# Side-chain changes in a nanobody designed against mll1393

A loop tryptophan, flanked by charged and polar residues, marks the site considered here on mll1393, an uncharacterized isomerase from Mesorhizobium japonicum. All structures and binding effects come from computation, not experiment.

Target sequence: MQTRNYLLYDVFTTERLAGNPLAVVLDCKGLDTIAMQAIAREFNLSETVFVLPPDNPKHKNRIRIFTPDYEMPFAGHPTVGSAIALAELAGESGAGIFVLEENIGPVRCAVSRHDGAAFAEFDLAKLPEPLQLEADPQAIGAALGLAPHEIGFENHRVAFWSAGVPYVTIPVANLEAAGRIRLDNQAWSELAPRKSEWAFASPYVYCRETVNHESAFHVRMIVPGTPSYEDPATGSAAAAFAGAIMHFDAPTDGISQLWIEQGLEMGRPSRIRLELTVQGGKLASARIGGHAVKVADGKLFI

Starting nanobody: ELQLVESGGGLVQAGGSLTVSCAASGFSFNQEAMGWSRQAPGKERELVAGWNSGGSTYYADTVKGRFTISRDNAKNTLYLQMNSLKPEDTAMYYCARDNHGRYDWPRFDWWGQGTQVTVSG

Modelled complex:
């Protein structure tokens, strides 16, 4: 009988029982892919991380990231949560930079303390690019149960952006409109662009009005399906959204740091920090970051 | 109301051919991915073939080259042409449908009642 220690963290939050939950399984040398997939299915969280020795001894660790159904090459909240969890295990309380090896390649992570809590961030490997949207923006709004006057604010319009995973970015008038959205799966399937060969792109709904005064935007991300699933905090969508922010808000040269609140309607309040570095009116680099807190630990008997 | 109704199963000798059909209603047939799964007694359900509206197909290694998925959008009907049948192809065959484009890979959440295919010899 073999055992593995694991940690449970809530990511993109300073509060336990909020944010996007993550399981981190330690000391995974000797586990094969079938075993890792079975363990991820057992946890049944959005993702489970498996910590391995690095291939390059100068790197902190290798991590493998699994949904209950398949392995991912990279994912945002697992990277943030793993960086914090590994730093805390090592007893590191100050600022630090290290590399996590992921299937997509090495990921440089900066870990620090921010407002008295552990914080991590990483550079986007791919900056957002615009994609063509063939669907009528008002029909997209109607698929969310919103009237045409509730779609858009200021100069913001419905768009389609990707920094790896594409999202339909949908500005709505205010928090009241955002709170009323209800995805009509049939309507969405008839007009949504695809994010991949087999899947439709998800709606990423946003507005300027926020619940928390520190937030720049309030957002919701809903995965189509019966039943639909609302994600508490979606790093890949925030990365795509950086494109919409650059396009519509056109921030001036320099570094901008924005907090994006998500998950409030589904009961897991989260916040993602998006950092934009603008040079010559263009996005030169971007970072996704956030807090994470330990919720539990235990042993797997496998 | 979502309905998936399979037909065309039966008894066939090894080396023979059979076409099974799935009549679909209650959803956007030409937009949703569809496929076929099978389950032999005492075995786990196996995804056999899949098709999406973009023309991409999937086939399990055990049936590649022998089975062909196709569809008729005017009739809202999905087909599985099965050639060179083997006794191990004996199973209940289920028409399957995607869950509104939720998954990044061929996976289906809804099944019909199934049609039995029995391959003798």
């Amino acid at each position: 009988m073999q055992t593995r220690n694991y940690l449970l963290y809530d990511v993109f939050t300073t509060e336990r029982l909020a944010g996007n939950p993550l399981a981190v399984v330690l000391d995974c040398k000797g586990l094969d892919t079938i075993a890792m997939q079975a363990i991820a299915r057992e946890f049944n969280l959005s993702e489970t991380v498996f910590v391995l020795p690095p291939d390059n001894p100068k790197h902190k660790n290798r991590i493998r990231i699994f949904t209950p159904d398949y392995e991912m090459p990279f994912a945002g909240h697992p990277t943030v949560g793993s960086a914090i969890a590994l730093a805390e295990l090592a007893g590191e309380s100050g600022a630090g930079i290290f590399v996590l090896e992921e299937n997509i390649g090495p990921v440089r992570c900066a870990v620090s303390r921010h407002d008295g809590a552990a914080f991590a961030e990483f550079d986007l490997a791919k900056l957002p690019e615009p994609l063509q949207l063939e669907a009528d923006p008002q029909a997209i709004g109607a698929a969310l149960g919103l009237a045409p006057h509730e779609i858009g604010f200021e100069n913001h319009r419905v768009a389609f952006w990707s920094a790896g995973v594409p999202y339909v970015t949908i500005p709505v008038a205010n928090l009241e409109a955002a709170g009323r959205i209800r995805l009509d799966n049939q309507a969405w399937s008839e007009l949504a662009p695809r994010k991949s060969e087999w899947a439709f792109a998800s709606p990423y709904v946003y507005c300027r009005e926020t619940v928390n005064h520190e937030s720049a935007f309030h957002v919701r991300m809903i995965v189509p399906g019966t039943p639909s699933y609302e994600d508490p905090a979606t790093g890949s969508a925030a990365a795509a959204f950086a494109g919409a922010i650059m396009h519509f808000d056109a921030p001036t040269d320099g570094i901008s740091q924005l907090w994006i609140e998500q998950g409030l309607e589904m009961g897991r309040p989260s916040r993602i920090r998006l950092e934009l570095t603008v040079q010559g009116g263009k996005l030169a680099s971007a970072r996704i970051g956030g807090h994470a807190v330990k919720v539990a630990d235990g042993k797997l008997f496998i | 109301e979502l309905q998936l109704v399979e037909s065309g199963g039966g008894l066939v000798q090894a080396g023979g051919s059979l076409t099974v059909s799935c009549a679909a209603s209650g959803f956007s047939f030409n937009q949703e991915a569809m496929g076929w799964s099978r389950q032999a007694p005492g075995k786990e359900r196996e995804l056999v073939a899949g098709w999406n509206s973009g023309g991409s197909t999937y086939y399990a290694d055990t049936v590649k080259g022998r089975f062909t998925i196709s569809r008729d959008n005017a009739k809202n009907t999905l087909y599985l042409q099965m050639n060179s049948l083997k006794p191990e192809d004996t199973a209940m065959y289920y028409c399957a449908r995607d869950n509104h484009g939720r998954y990044d890979w061929p996976r289906f959440d809804w099944w019909g009642q199934g049609t039995q295919v029995t391959v003798s010899g």

Numbering is sequential along each chain, not by an antibody scheme. Each design modifies the nanobody and is compared with the parent sequence, the best so far. Contact partners always belong to the target.

## 1. His100→Phe/Asp104→Trp

In CDR3, His100 rests against target Asn185 and Gly225 and hydrogen-bonds to Thr226, while Asp104 bonds to Tyr70 and forms a salt bridge with Lys195. Predicted affinity following these changes turns out far lower. No reliable pose emerges, so contacts cannot explain the loss.

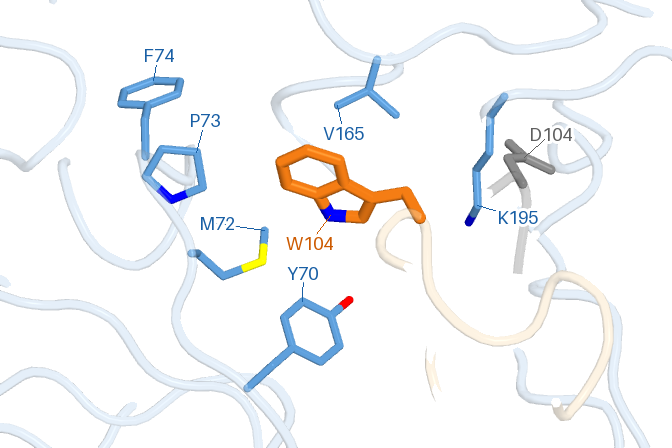
Asp104→Trp near target Tyr70 and Lys195, with the parent overlaid on the new pose (old side chain gray, new orange, target blue). These views use one predicted model apiece and draw its polar contacts as dashes; a bond that most other predictions lack is treated as absent in the text.

## 2. His100→Trp/Trp105→Val

His100, beside target Gly225, now changes along with Trp105, which lies against Asp69 and Tyr70. The pair severely compromises modelled affinity. The pose is again uncertain, and neither change can be blamed alone.

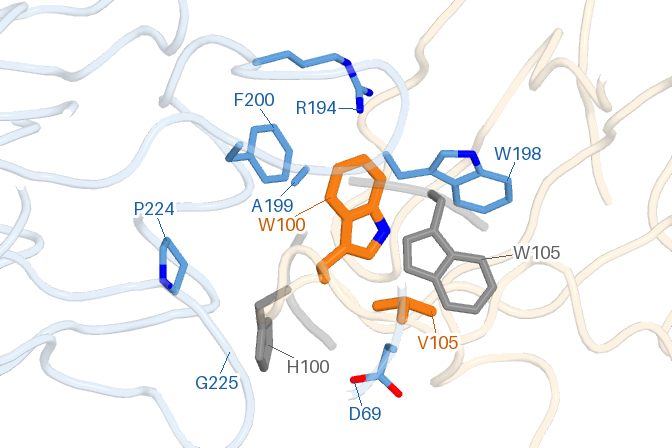
His100→Trp/Trp105→Val with target Asp69, Trp198 and Gly225.

## 3. Ser28→Thr/His100→Tyr

Ser28 in CDR1 hydrogen-bonds to target Glu190, and His100 to Thr226. With both replaced, predicted binding goes up, and this becomes the parent sequence. Thr28 bonds to Gln186, while Tyr100 trades the Thr226 bond for added packing on Gln186. Its phenol ring may span the target's helix and loop well, although its contribution is not isolated.

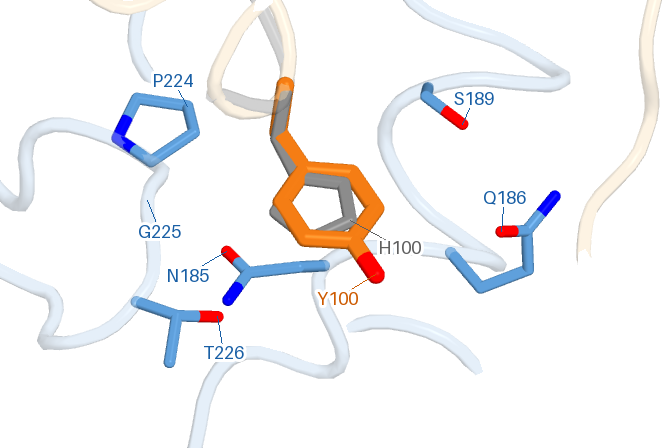
His100→Tyr with target Asn185, Gln186 and Gly225.

## 4. Ser53→Tyr

Ser53 in CDR2 hydrogen-bonds to target Arg194. Computed affinity after the change proves much lower. The nanobody cannot be placed reliably, possibly because a ring does not fit where serine sits.

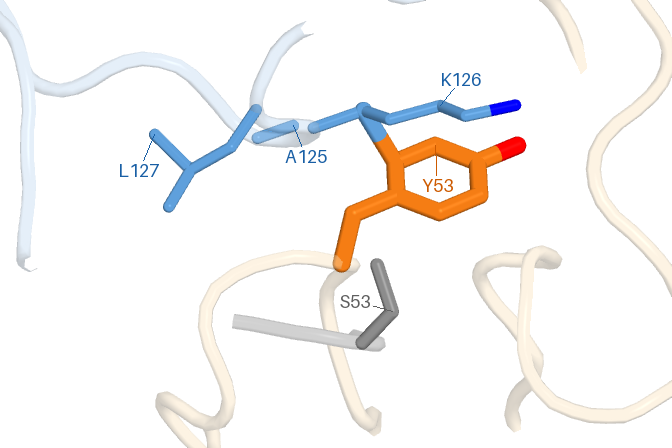
Ser53→Tyr with target Ala125, Lys126 and Leu127, the parent overlaid on the new pose.

## 5. Gln31→Arg

Gln31 in CDR1 only grazes target Ser189 and Glu190. The change boosts predicted affinity and is kept. Arg31 hydrogen-bonds to the backbones of Ser189 and Ala192, meets Glu190 and Phe200, and bonds through its own backbone to Arg194. Arginine's reach and multiple donors probably suit the carbonyls at this helix end, outweighing nanobody Asp104's lost contacts with Tyr70 and Lys195.

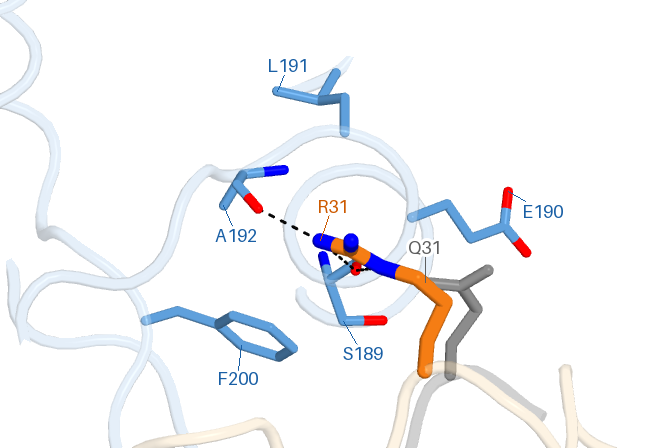
Gln31→Arg with target Ser189, Ala192 and Phe200.

## 6. Asn52→Ser

Asn52 in CDR2 bonds to the backbone of target Glu197 and touches Trp198. With serine, modelled binding goes up slightly, and the change is retained. Ser52 preserves both contacts and adds packing and a side-chain hydrogen bond with Glu197. The shorter residue may let the loops approach, since nanobody Gly54 also gains a backbone bond to Glu197.

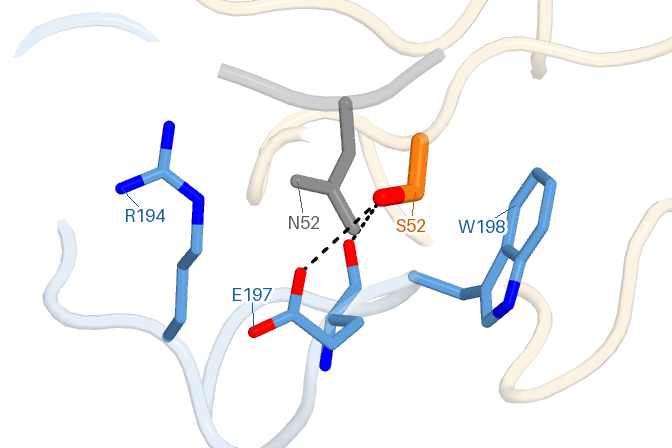
Asn52→Ser with target Glu197 and Trp198.

## 7. Glu32→Tyr/Trp105→Tyr

Glu32 in CDR1 hydrogen-bonds to target Ser189, and Trp105 now leans only on Tyr70. Expected affinity turns out higher, and both changes enter the parent sequence. Tyr32 keeps the bond and also packs against Ser189, Tyr105 covers Asp69 and Tyr70, and nanobody Phe108 meets Trp198. Broader packing may explain the gain, which could stem from either change.

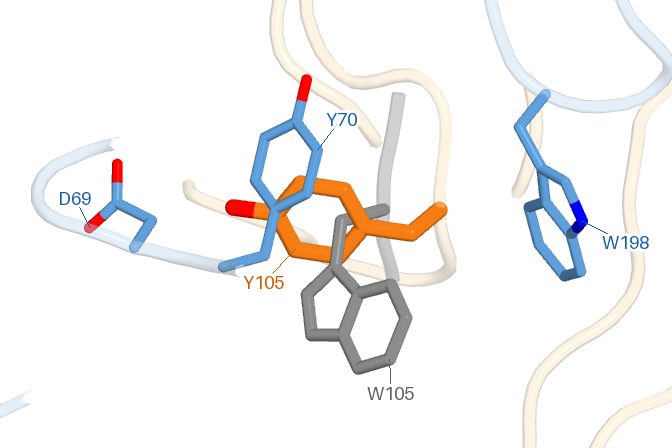
Trp105→Tyr with target Asp69 and Tyr70.

## 8. Ser56→Asn/Arg102→Asn

Ser56 in CDR2 touches and bonds to target Glu197, while Arg102 in CDR3 bonds to the backbones of Pro224 and Pro227. These changes sharply compromise predicted affinity and are dropped. Asn56 maintains the Glu197 contacts, but Asn102 scarcely reaches the target, and nanobody Asn99 releases Gly225 and Thr226. Shortening residue 102 is the likelier cause.

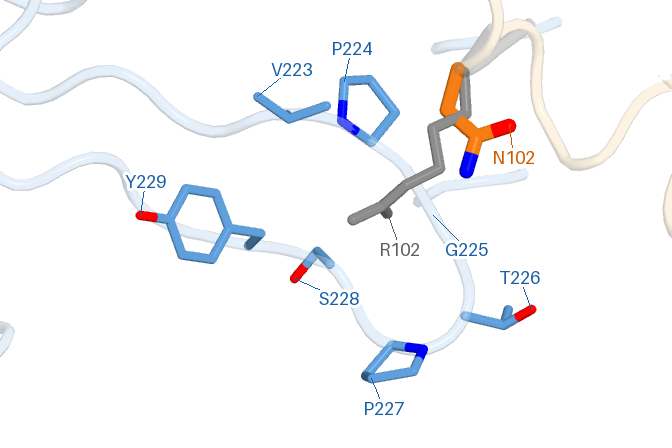
Arg102→Asn with target Pro224, Gly225 and Pro227.

## 9. Trp51→Asn/Tyr100→Ser

Trp51 in CDR2 brushes target Trp198, whereas Tyr100 lies across Asn185, Gln186 and Gly225. Computed binding goes down steeply, so the parent sequence stands. Asn51 remains peripheral, and Ser100 retains only Gly225. Lost packing against the helix is a plausible reason, though a polar residue at 51 could also unsettle the nanobody.

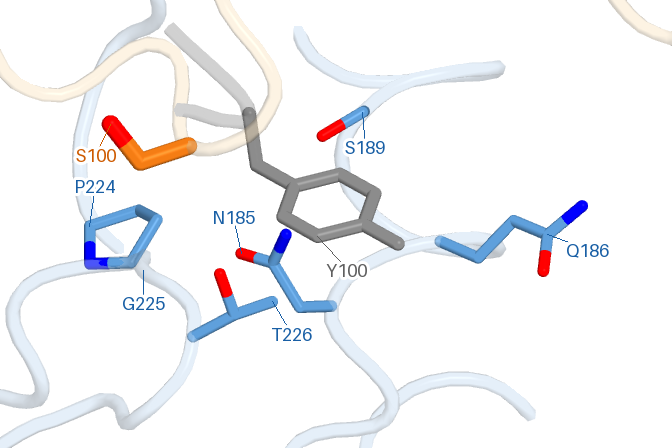
Tyr100→Ser with target Asn185, Gln186 and Gly225.

## 10. Trp51→Ile/Trp110→Tyr

Trp51 makes marginal contact with target Trp198, as does Trp110 in CDR3 with Thr226. Predicted affinity comes out higher, and both changes carry forward. Ile51 still hardly meets the target, but Tyr110 hydrogen-bonds to Thr226, which nanobody Tyr100 now also touches. The new hydroxyl may help secure this loop, although an indirect effect of Ile51 remains possible.

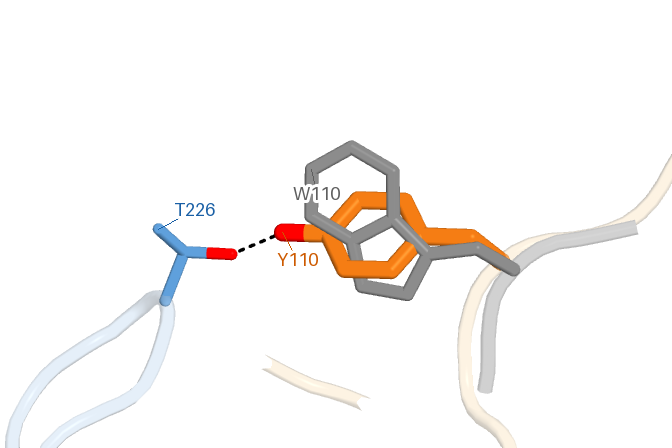
Trp110→Tyr with target Thr226.

## 11. Asn99→Ser/Tyr100→Ser

Asn99 touches target Gly225 and bonds to the Thr226 backbone, while Tyr100 spans both residues plus Asn185 and Gln186. The double change greatly weakens modelled affinity and is discarded. Ser99 merely skims Ser189, and Ser100 contacts only Gly225. The serines seem too short to bridge helix and loop.

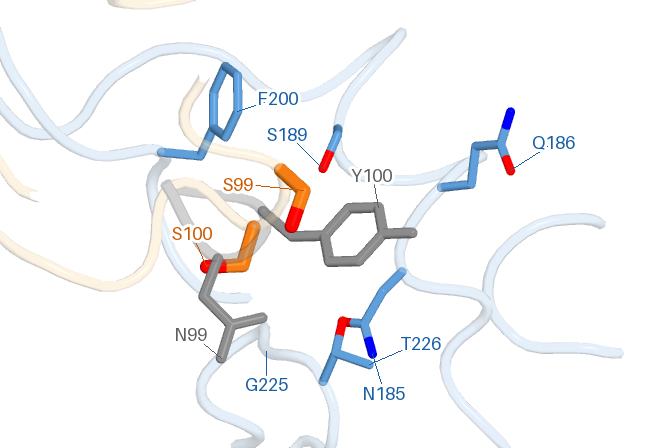
Asn99→Ser/Tyr100→Ser with target Asn185, Gly225 and Thr226.

## 12. Tyr105→Ala

Tyr105 lies against target Asp69 and Tyr70 and now hydrogen-bonds to Asp69. With alanine, predicted binding falls sharply, so tyrosine stays. Ala105 only grazes Trp198, the pose shifts, and nanobody Arg31, Ser53 and Asn99 each lose a contact. The ring therefore appears to help orient the whole nanobody.

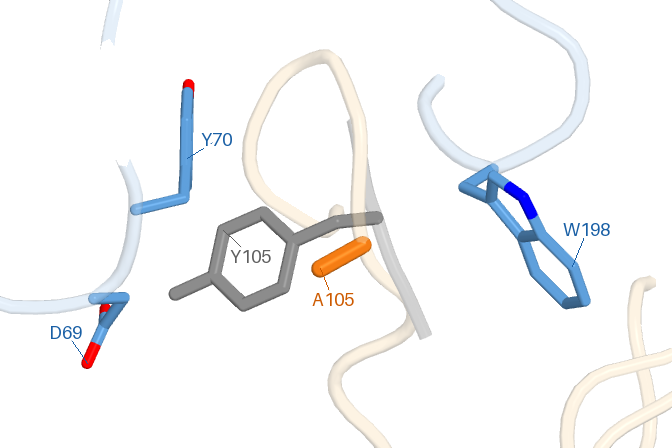
Tyr105→Ala with target Asp69, Tyr70 and Trp198.

## 13. Thr28→Glu/Pro106→Ile

Thr28 now hydrogen-bonds to target Glu190, and Pro106 in CDR3 sits against Trp198. Computed affinity turns out lower, and neither change is kept. Glu28 brings a negative charge near Glu190, which suggests repulsion. Ile106 still contacts Trp198, but removing proline may loosen CDR3, where Tyr105 loses its bond to Asp69.

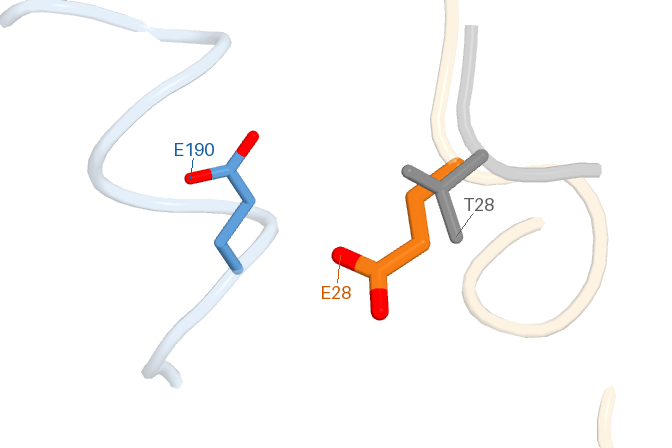
Thr28→Glu with target Glu190.

## 14. Arg102→Ser/Tyr110→Ser

Arg102 bonds to the target backbone at Pro224 and Pro227, and Tyr110 bonds to Thr226. The changes compromise expected affinity and are set aside. Ser102 has only glancing contact and Ser110 none that persists, probably because neither can reach across to this loop.

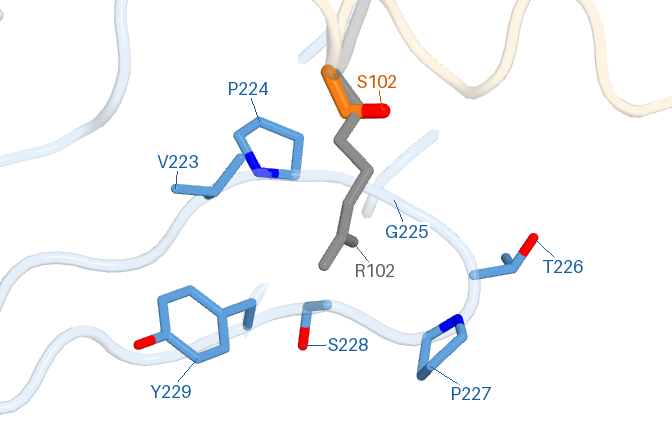
Arg102→Ser with target Pro224, Gly225 and Pro227.

## What the target wants

Design 10 is the best overall, with predicted binding far better than that of the starting nanobody. It carries Ser28→Thr/Gln31→Arg/Glu32→Tyr/Trp51→Ile/Asn52→Ser/His100→Tyr/Trp105→Tyr/Trp110→Tyr.

Final nanobody: ELQLVESGGGLVQAGGSLTVSCAASGFTFNRYAMGWSRQAPGKERELVAGISSGGSTYYADTVKGRFTISRDNAKNTLYLQMNSLKPEDTAMYYCARDNYGRYDYPRFDYWGQGTQVTVSG

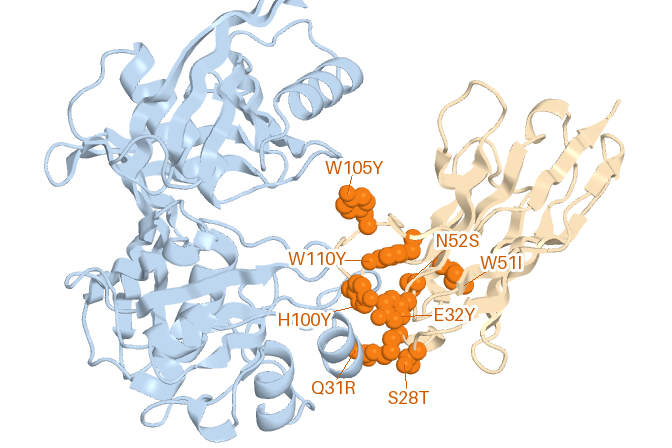
The final complex, with the target pale blue, the nanobody pale orange and side chains that differ from the start as orange spheres.

The predictions favor a CDR3 with tyrosine at 105 against target Asp69 and Tyr70, and tyrosine at 100 between the Asn185 helix and Gly225 loop. That loop suits hydrogen-bond donors with sufficient reach, supplied by nanobody Asn99, Arg102 and Tyr110. Of these five positions, only 105 is changed in isolation.

Elsewhere, the predictions favor arginine at 31 to reach target backbone carbonyls, small hydroxyl residues at 52 and 53 beside Glu197 and Arg194, and a neutral polar residue at 28. Nanobody Ala33, Tyr58 and Pro106 pack around target Trp198 in both the starting and final complexes. The models argue against tyrosine at 53 and alanine at 105 and, on the evidence of paired changes, against short side chains at 100 or 102 and a negative charge facing target Glu190.